User: The target is aspartate 1-decarboxylase from Bacteroidota, possibly a single domain of it: MKNYIHVLKSKIHRATVTQAELDYFGSITIDKNLMDATDIKPFEKVLITNMRNGARLETYALEGTPGTGEICMNGPSAHLVSPEDEILIMTFAMIPEEMASNHIPKVIFPADRNTRWDVYESQYH

The starting design is an 81-residue minibinder: MSRREELLERIREVLEEMMEISHKTGKLDEIIYNLPSEVLKKVFQQKMIDDMVKYLEEKATDEEIEEVLEWAEEALEELRQ

This is the structural model for those sequences.
């Protein structure tokens, strides 16, 4: 009998929120370069946690303009964040349990208001 | 008013009501995660309802507009439950 587990697929670690907009359908708009660097797809479900206040929410990702550093919370979840907050943006995959030891998540550490990032390399751990 | 314009106006009305219900109840996420067509994905990539309607007006075929309206009316009905 095969067990499937949820593992971290992608993480954007401590991204800076650039905008929060109430009058939209709920989503998060993310600079396409950050999405490409972490393999986050349009409409993929993301888990967001806010470093300032501990808020946790789920929403879906929309592509933002590449190179702008845009991180915009859209819709009612915008009540849970403020511009300049640092957030974690995470995605998860379901994999067979026996594949867990070979799984490598895609993690980046944004800097310069999300316009550049360092990549976490776990192959030596 | 042309048929195309009538459909676009109805789509705007449905989307506005969907957004109102979504803001009150938090119910929308499962509908958005499972959009059945590329035209719908492109519509919901536009954040504002005005831009959603403008996208349809400028880029969609009449058949795609009918598809969007049919989907939207079914989604609204589910949200009202």

Where do they meet?

Expert: Every structure and binding outcome here comes from computation, not measurement. The site includes a target loop carrying Tyr24 and Phe25, and strands carrying Phe43 and Tyr60. Binder residues Met18, Met19, Leu28, Phe44, Ile49 and Met52 gather around target Phe25, while binder helices 2 and 3 lie against the strands. Each trial mutates the current lead, meaning the best binder so far.

User: What's the predicted outcome of Phe44→Trp with Met48→Asn?

Expert: A reduction in binding. Binder Phe44, in helix 3, rests against target Phe25 and Phe43, and the binder's loop residue Met48 meets target Tyr24. The variant has no reliable placement. Tryptophan may be too bulky, or asparagine too polar, but the two effects can't be separated. The starting design remains the current lead.

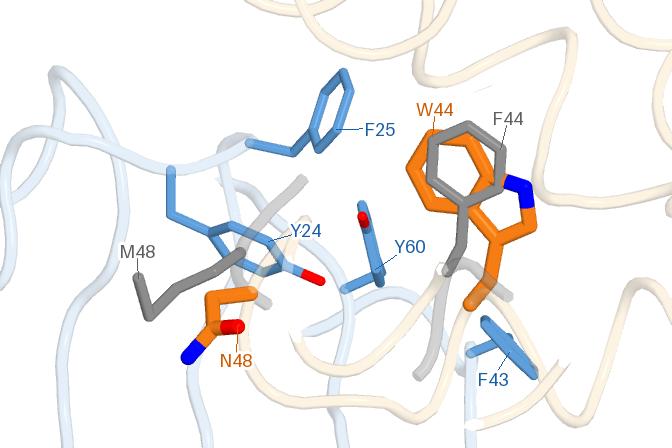
Phe44→Trp and Met48→Asn near target Tyr24, Phe25 and Phe43, with old side chains gray, new ones orange and target residues blue. Throughout, dashed lines are the polar contacts of just the one model drawn; the description keeps to bonds found in a majority of the models.

User: With Leu15→Ile, Tyr33→Arg and Phe44→Thr, is the binder expected to hold on more firmly?

Expert: No, far less firmly, so all three are dropped. Binder Leu15 only grazes target Phe25, but Tyr33 in helix 2 lies against target Lys45, Thr59 and Tyr60 and hydrogen-bonds to the Thr59 backbone. Removing its ring along with that of binder Phe44 plausibly costs much of the packing, though the variant's position is uncertain.

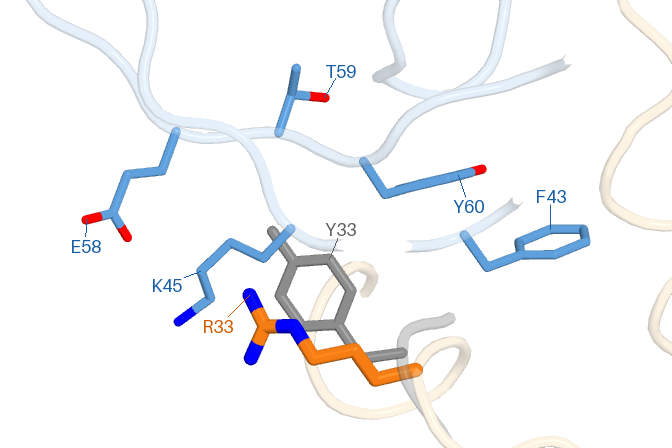
Tyr33→Arg, overlaid on the earlier design's pose, near target Lys45, Thr59 and Tyr60.

User: Is predicted binding preserved, improved or reduced following Leu28→Ala and Asp29→Asn?

Expert: Preserved, and the current lead stands. In binder helix 2, the short alanine loses leucine's contact with target Phe25, while position 29 trades a faint touch on target Glu58 for one on Phe25. The Leu28 contact therefore looks dispensable.

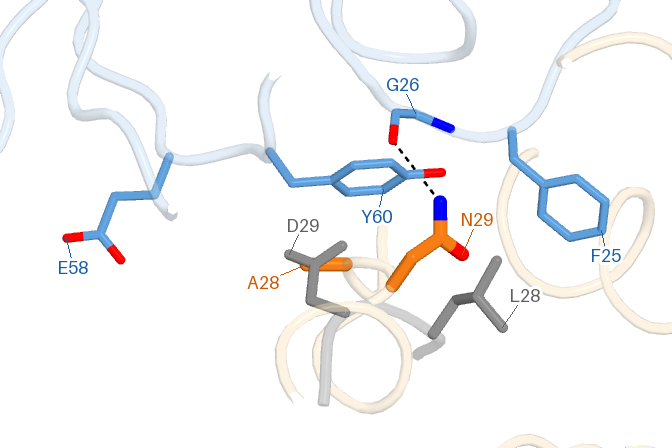
Leu28→Ala and Asp29→Asn near target Phe25 and Glu58.

User: What do Met19→Lys and Met48→Arg do to predicted binding?

Expert: They improve it, and both enter the current lead. Lys19, in binder helix 1, keeps methionine's packing against target Tyr24 and Phe25 and adds a salt bridge to target Asp23. Binder Arg48 still meets target Tyr24. Lysine's hydrocarbon stem and charged tip seem suited to rings beside an acid, although either mutation could contribute.

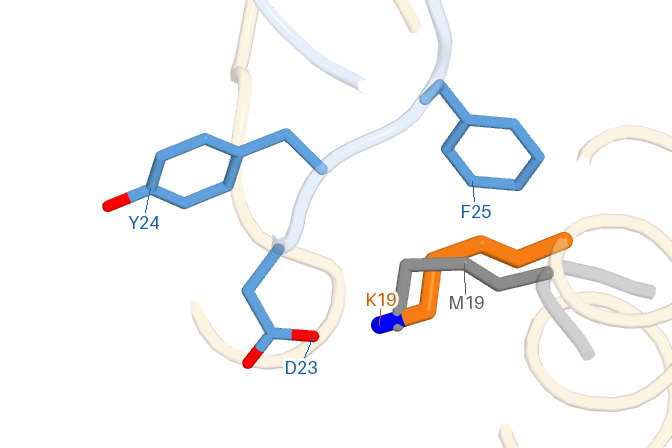
Met19→Lys beside target Asp23, Tyr24 and Phe25.

User: Would Gln45→Ile and Lys47→Tyr give a firmer modelled hold?

Expert: No, a far weaker one, and neither is kept. In the current lead, Gln45 of helix 3 contacts target Leu62 and hydrogen-bonds to the backbone of target Glu63. The binder's loop residue Lys47 pairs with target Glu21, lies along Tyr24 and hydrogen-bonds to Asn74. The variant can't be placed confidently, but disrupting these polar links is a likely cost.

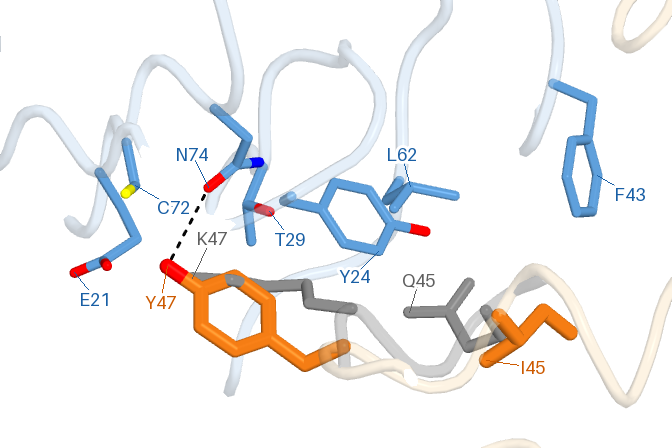
Gln45→Ile and Lys47→Tyr near target Glu21, Tyr24, Leu62 and Asn74.

User: Do Leu15→Glu, Lys47→Glu and Arg48→Tyr preserve, improve or reduce binding?

Expert: They sharply reduce predicted binding and are discarded. No dependable arrangement emerges. Glutamate at binder position 47 could repel target Glu21, the lysine's former partner, while position 15 puts a charge near target Phe25. Tyrosine's effect on the contact with target Tyr24 is unknown.

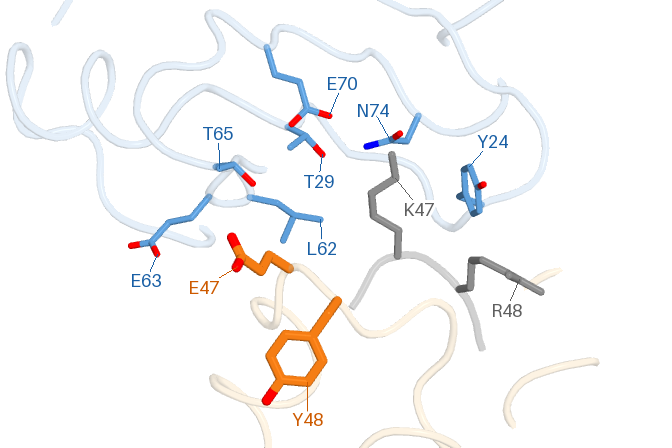
Lys47→Glu and Arg48→Tyr, overlaid on the earlier design's pose, near target Tyr24, Leu62 and Asn74.

User: With Asp29→Leu and Ile31→Phe, is the predicted grip firmer?

Expert: No, about as firm as before, so the current lead stays. Binder Asp29 only skims the target, whereas Leu29 settles against target Phe25. Binder Leu28 loses its contact with that ring, perhaps cancelling any gain. Position 31 makes no lasting target contact with either side chain.

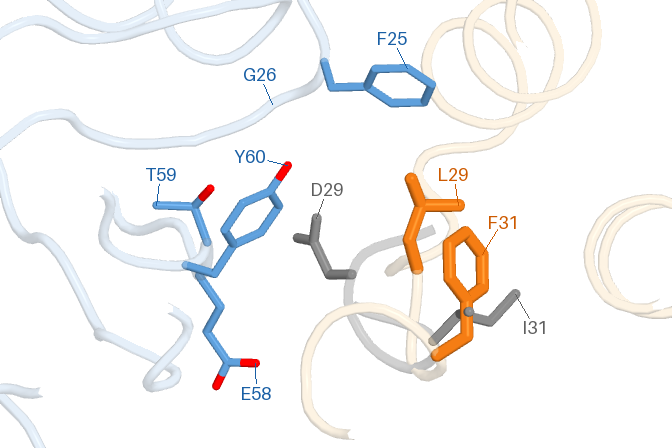
Asp29→Leu and Ile31→Phe with target Phe25, Glu58 and Tyr60.

User: What's the computed outcome of Leu28→Ser with Arg48→Lys?

Expert: No meaningful shift, and neither carries forward. Serine gives up the contact with target Phe25, and lysine only brushes target Tyr24. Binder Ile32 now reaches target Phe25, which may compensate.

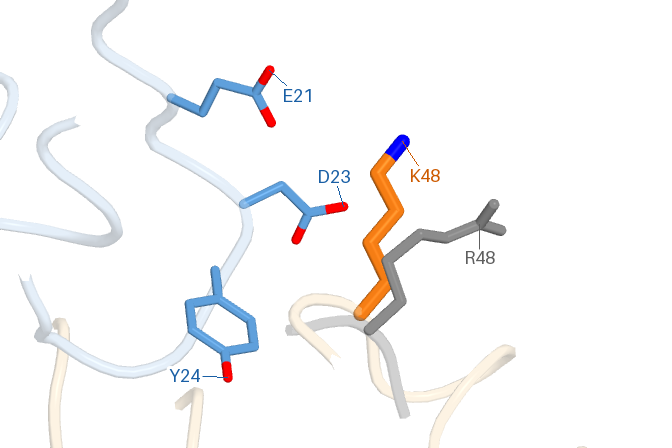
Arg48→Lys near target Glu21, Asp23 and Tyr24.

User: Is binding preserved, improved or reduced after Leu28→Met and Leu35→Arg?

Expert: Preserved in the prediction, leaving the current lead unchanged. Methionine maintains the nonpolar contact with target Phe25. Arginine, in the loop after binder helix 2, loses leucine's contact with target Phe43, which suggests that contact isn't essential.

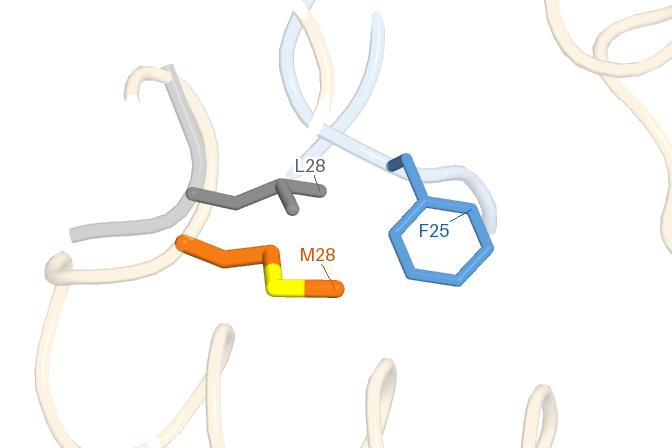
Leu28→Met beside target Phe25.

User: Would His23→Phe and Ile32→Leu be expected to tighten the hold?

Expert: No, they loosen it and are set aside. Phenylalanine in binder helix 1 still meets target Pro76, but can't make histidine's hydrogen bond to the backbone of target Tyr24. Leucine, branched differently from isoleucine, keeps target Tyr60 but loses target Phe43. Either loss could matter.

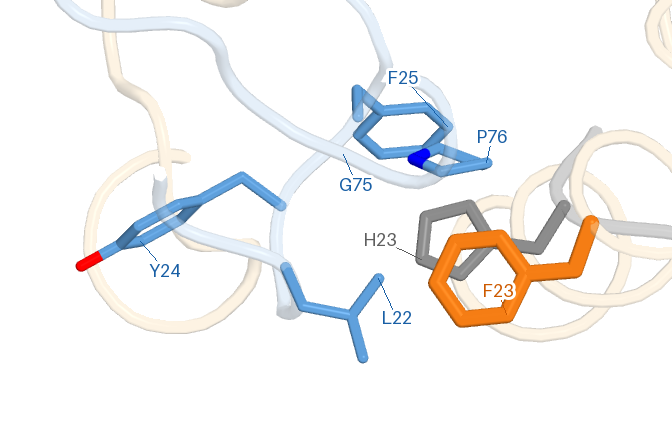
His23→Phe near target Tyr24, Gly75 and Pro76.

User: What's the outcome of Lys19→Tyr with Ile32→Leu?

Expert: A reduction in predicted binding, so the current lead holds. Tyrosine still lies against target Tyr24 and Phe25 but forfeits the Asp23 salt bridge, while binder His23 picks up target Gly75. Binder Leu32 again misses target Phe43. That repetition casts suspicion on leucine, though neither trial isolates it.

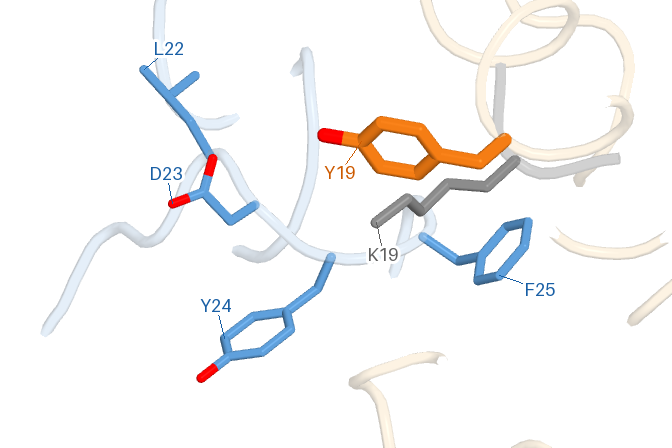
Lys19→Tyr beside target Asp23, Tyr24 and Phe25.

User: Do Ile11→Val and Ile31→Leu preserve, improve or reduce modelled binding?

Expert: They improve it, and both join the current lead. Neither position, in binder helices 1 and 2 respectively, touches the target consistently before or after, and binder Gln45 loses its packing against target Leu62. The contacts don't explain this gain.

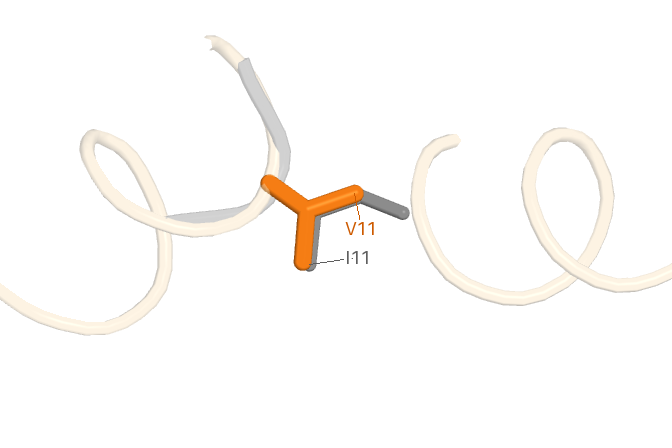
Ile11→Val, with no target residue close enough to be drawn.

User: With Asp29→Leu and Trp71→Phe, does the binder hold more firmly?

Expert: No, it is predicted to hold less firmly, and neither is kept. In the current lead Asp29 rests on target Tyr60, a contact leucine loses. Position 71, in helix 5, has no stable target contact either way. Binder Tyr33 and Gln45 gain target Glu44 and Leu62 respectively, but binder Leu28 and Phe44 both lose target Phe25, which may outweigh those gains.

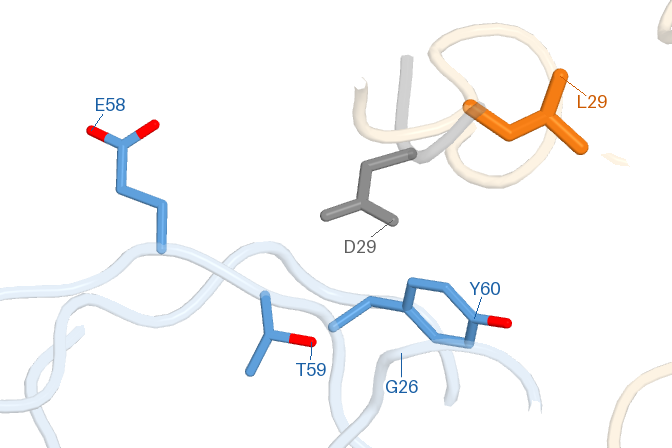
Asp29→Leu near target Glu58, Thr59 and Tyr60.

User: What's the predicted result of Lys19→Glu, Lys41→Arg and Arg48→Ala?

Expert: An improvement, making this the current lead. Binder Glu19 loses the salt bridge to target Asp23, but stays against target Tyr24 and Phe25 and hydrogen-bonds to the Phe25 backbone. Arg41, in binder helix 3, retains contact with target Phe43, and even the small Ala48 reaches target Tyr24. No single mutation can take the credit, but the salt bridge appears optional.

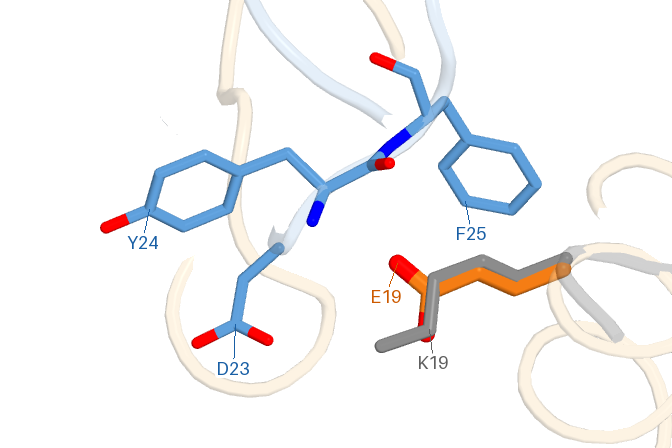
Lys19→Glu beside target Asp23, Tyr24 and Phe25.

User: Would Glu19→Lys and Gln46→His give a firmer computed hold?

Expert: Yes, a firmer one, and both are carried forward. Lysine restores the bridge to target Asp23, while binder loop position 46 still makes no regular target contact. Binder Leu15 now lies against target Phe25, and binder Lys47 gains a backbone-to-backbone hydrogen bond with that residue while losing target Leu62. This hints that the previous gain owes more to Arg41 or Ala48 than to glutamate.

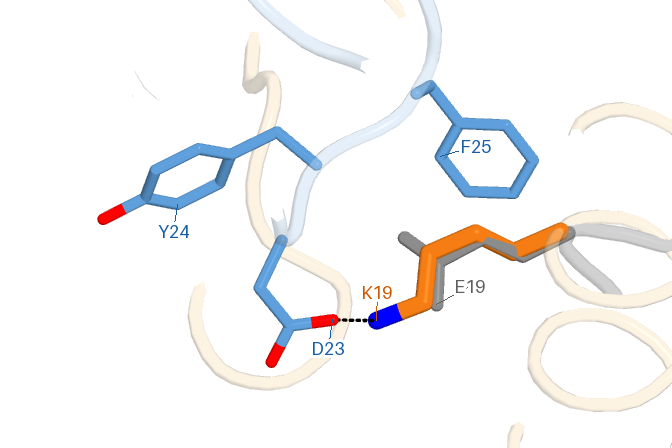
Glu19→Lys beside target Asp23, Tyr24 and Phe25.

User: Is predicted binding preserved, improved or reduced following Tyr33→Glu, Phe44→Ile and Ile49→Leu?

Expert: Greatly reduced, so the current lead stays. Its Tyr33 covers target Lys45 and Tyr60, its Phe44 spans target Phe25 and Phe43, and its Ile49, in helix 4, also meets Phe25. The variant has no trustworthy placement, so the loss of broad aromatic surfaces is only a plausible explanation.

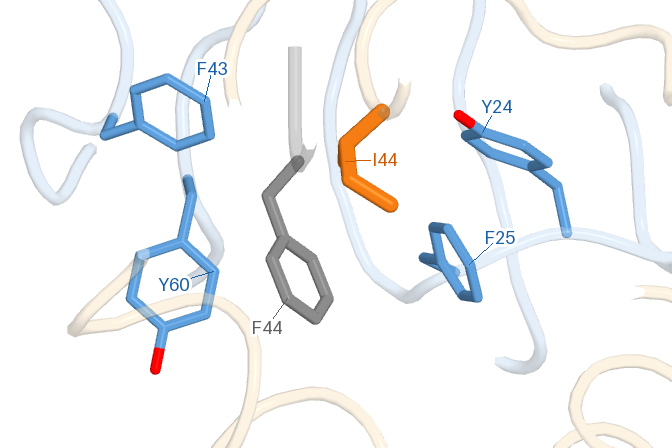
Phe44→Ile near target Phe25, Phe43 and Tyr60.

User: Which design comes out best?

Expert: The one carrying Ile11→Val, Met19→Lys, Ile31→Leu, Lys41→Arg, Gln46→His and Met48→Ala. It is predicted to bind far better than the start, with a confidently modelled interface.

Its sequence is: MSRREELLERVREVLEEMKEISHKTGKLDELIYNLPSEVLRKVFQHKAIDDMVKYLEEKATDEEIEEVLEWAEEALEELRQ

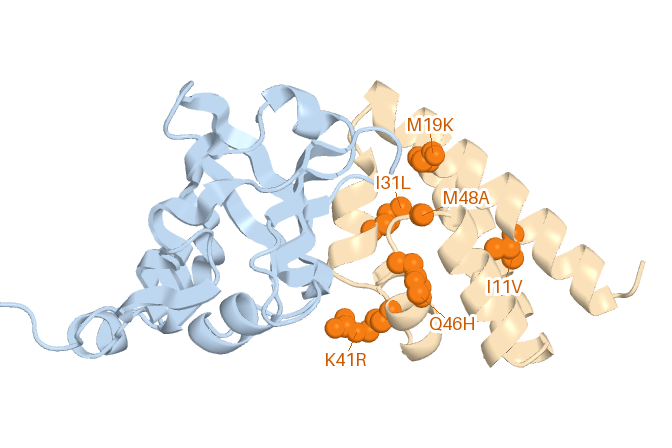
The whole final complex, with the target pale blue, the binder pale orange and side chains that differ from the start as orange spheres.

User: What does this target want from a binder?

Expert: The predictions favor nonpolar cover for target Phe25, supplied by binder Leu15, Met18, Phe44, Ile49 and Met52. Against target Phe43 and Tyr60, they favor isoleucine at binder position 32, tyrosine at 33 and phenylalanine at 44.

Around that core, they favor polar partners: binder Lys47 for target Glu21 and Asn74, and binder His23 and Gln45 for the target backbone. Binder position 19 seems to suit a flexible chain with a charged tip, with lysine reaching target Asp23 in the best design. Binder positions 28 and 35 look tolerant, and alanine suffices at 48.

The predictions argue against replacing binder Tyr33, Phe44 or Lys47, removing the hydrogen-bonding groups at 23 and 45, or putting leucine at 32. Because every trial combines mutations, each of these preferences is an inference.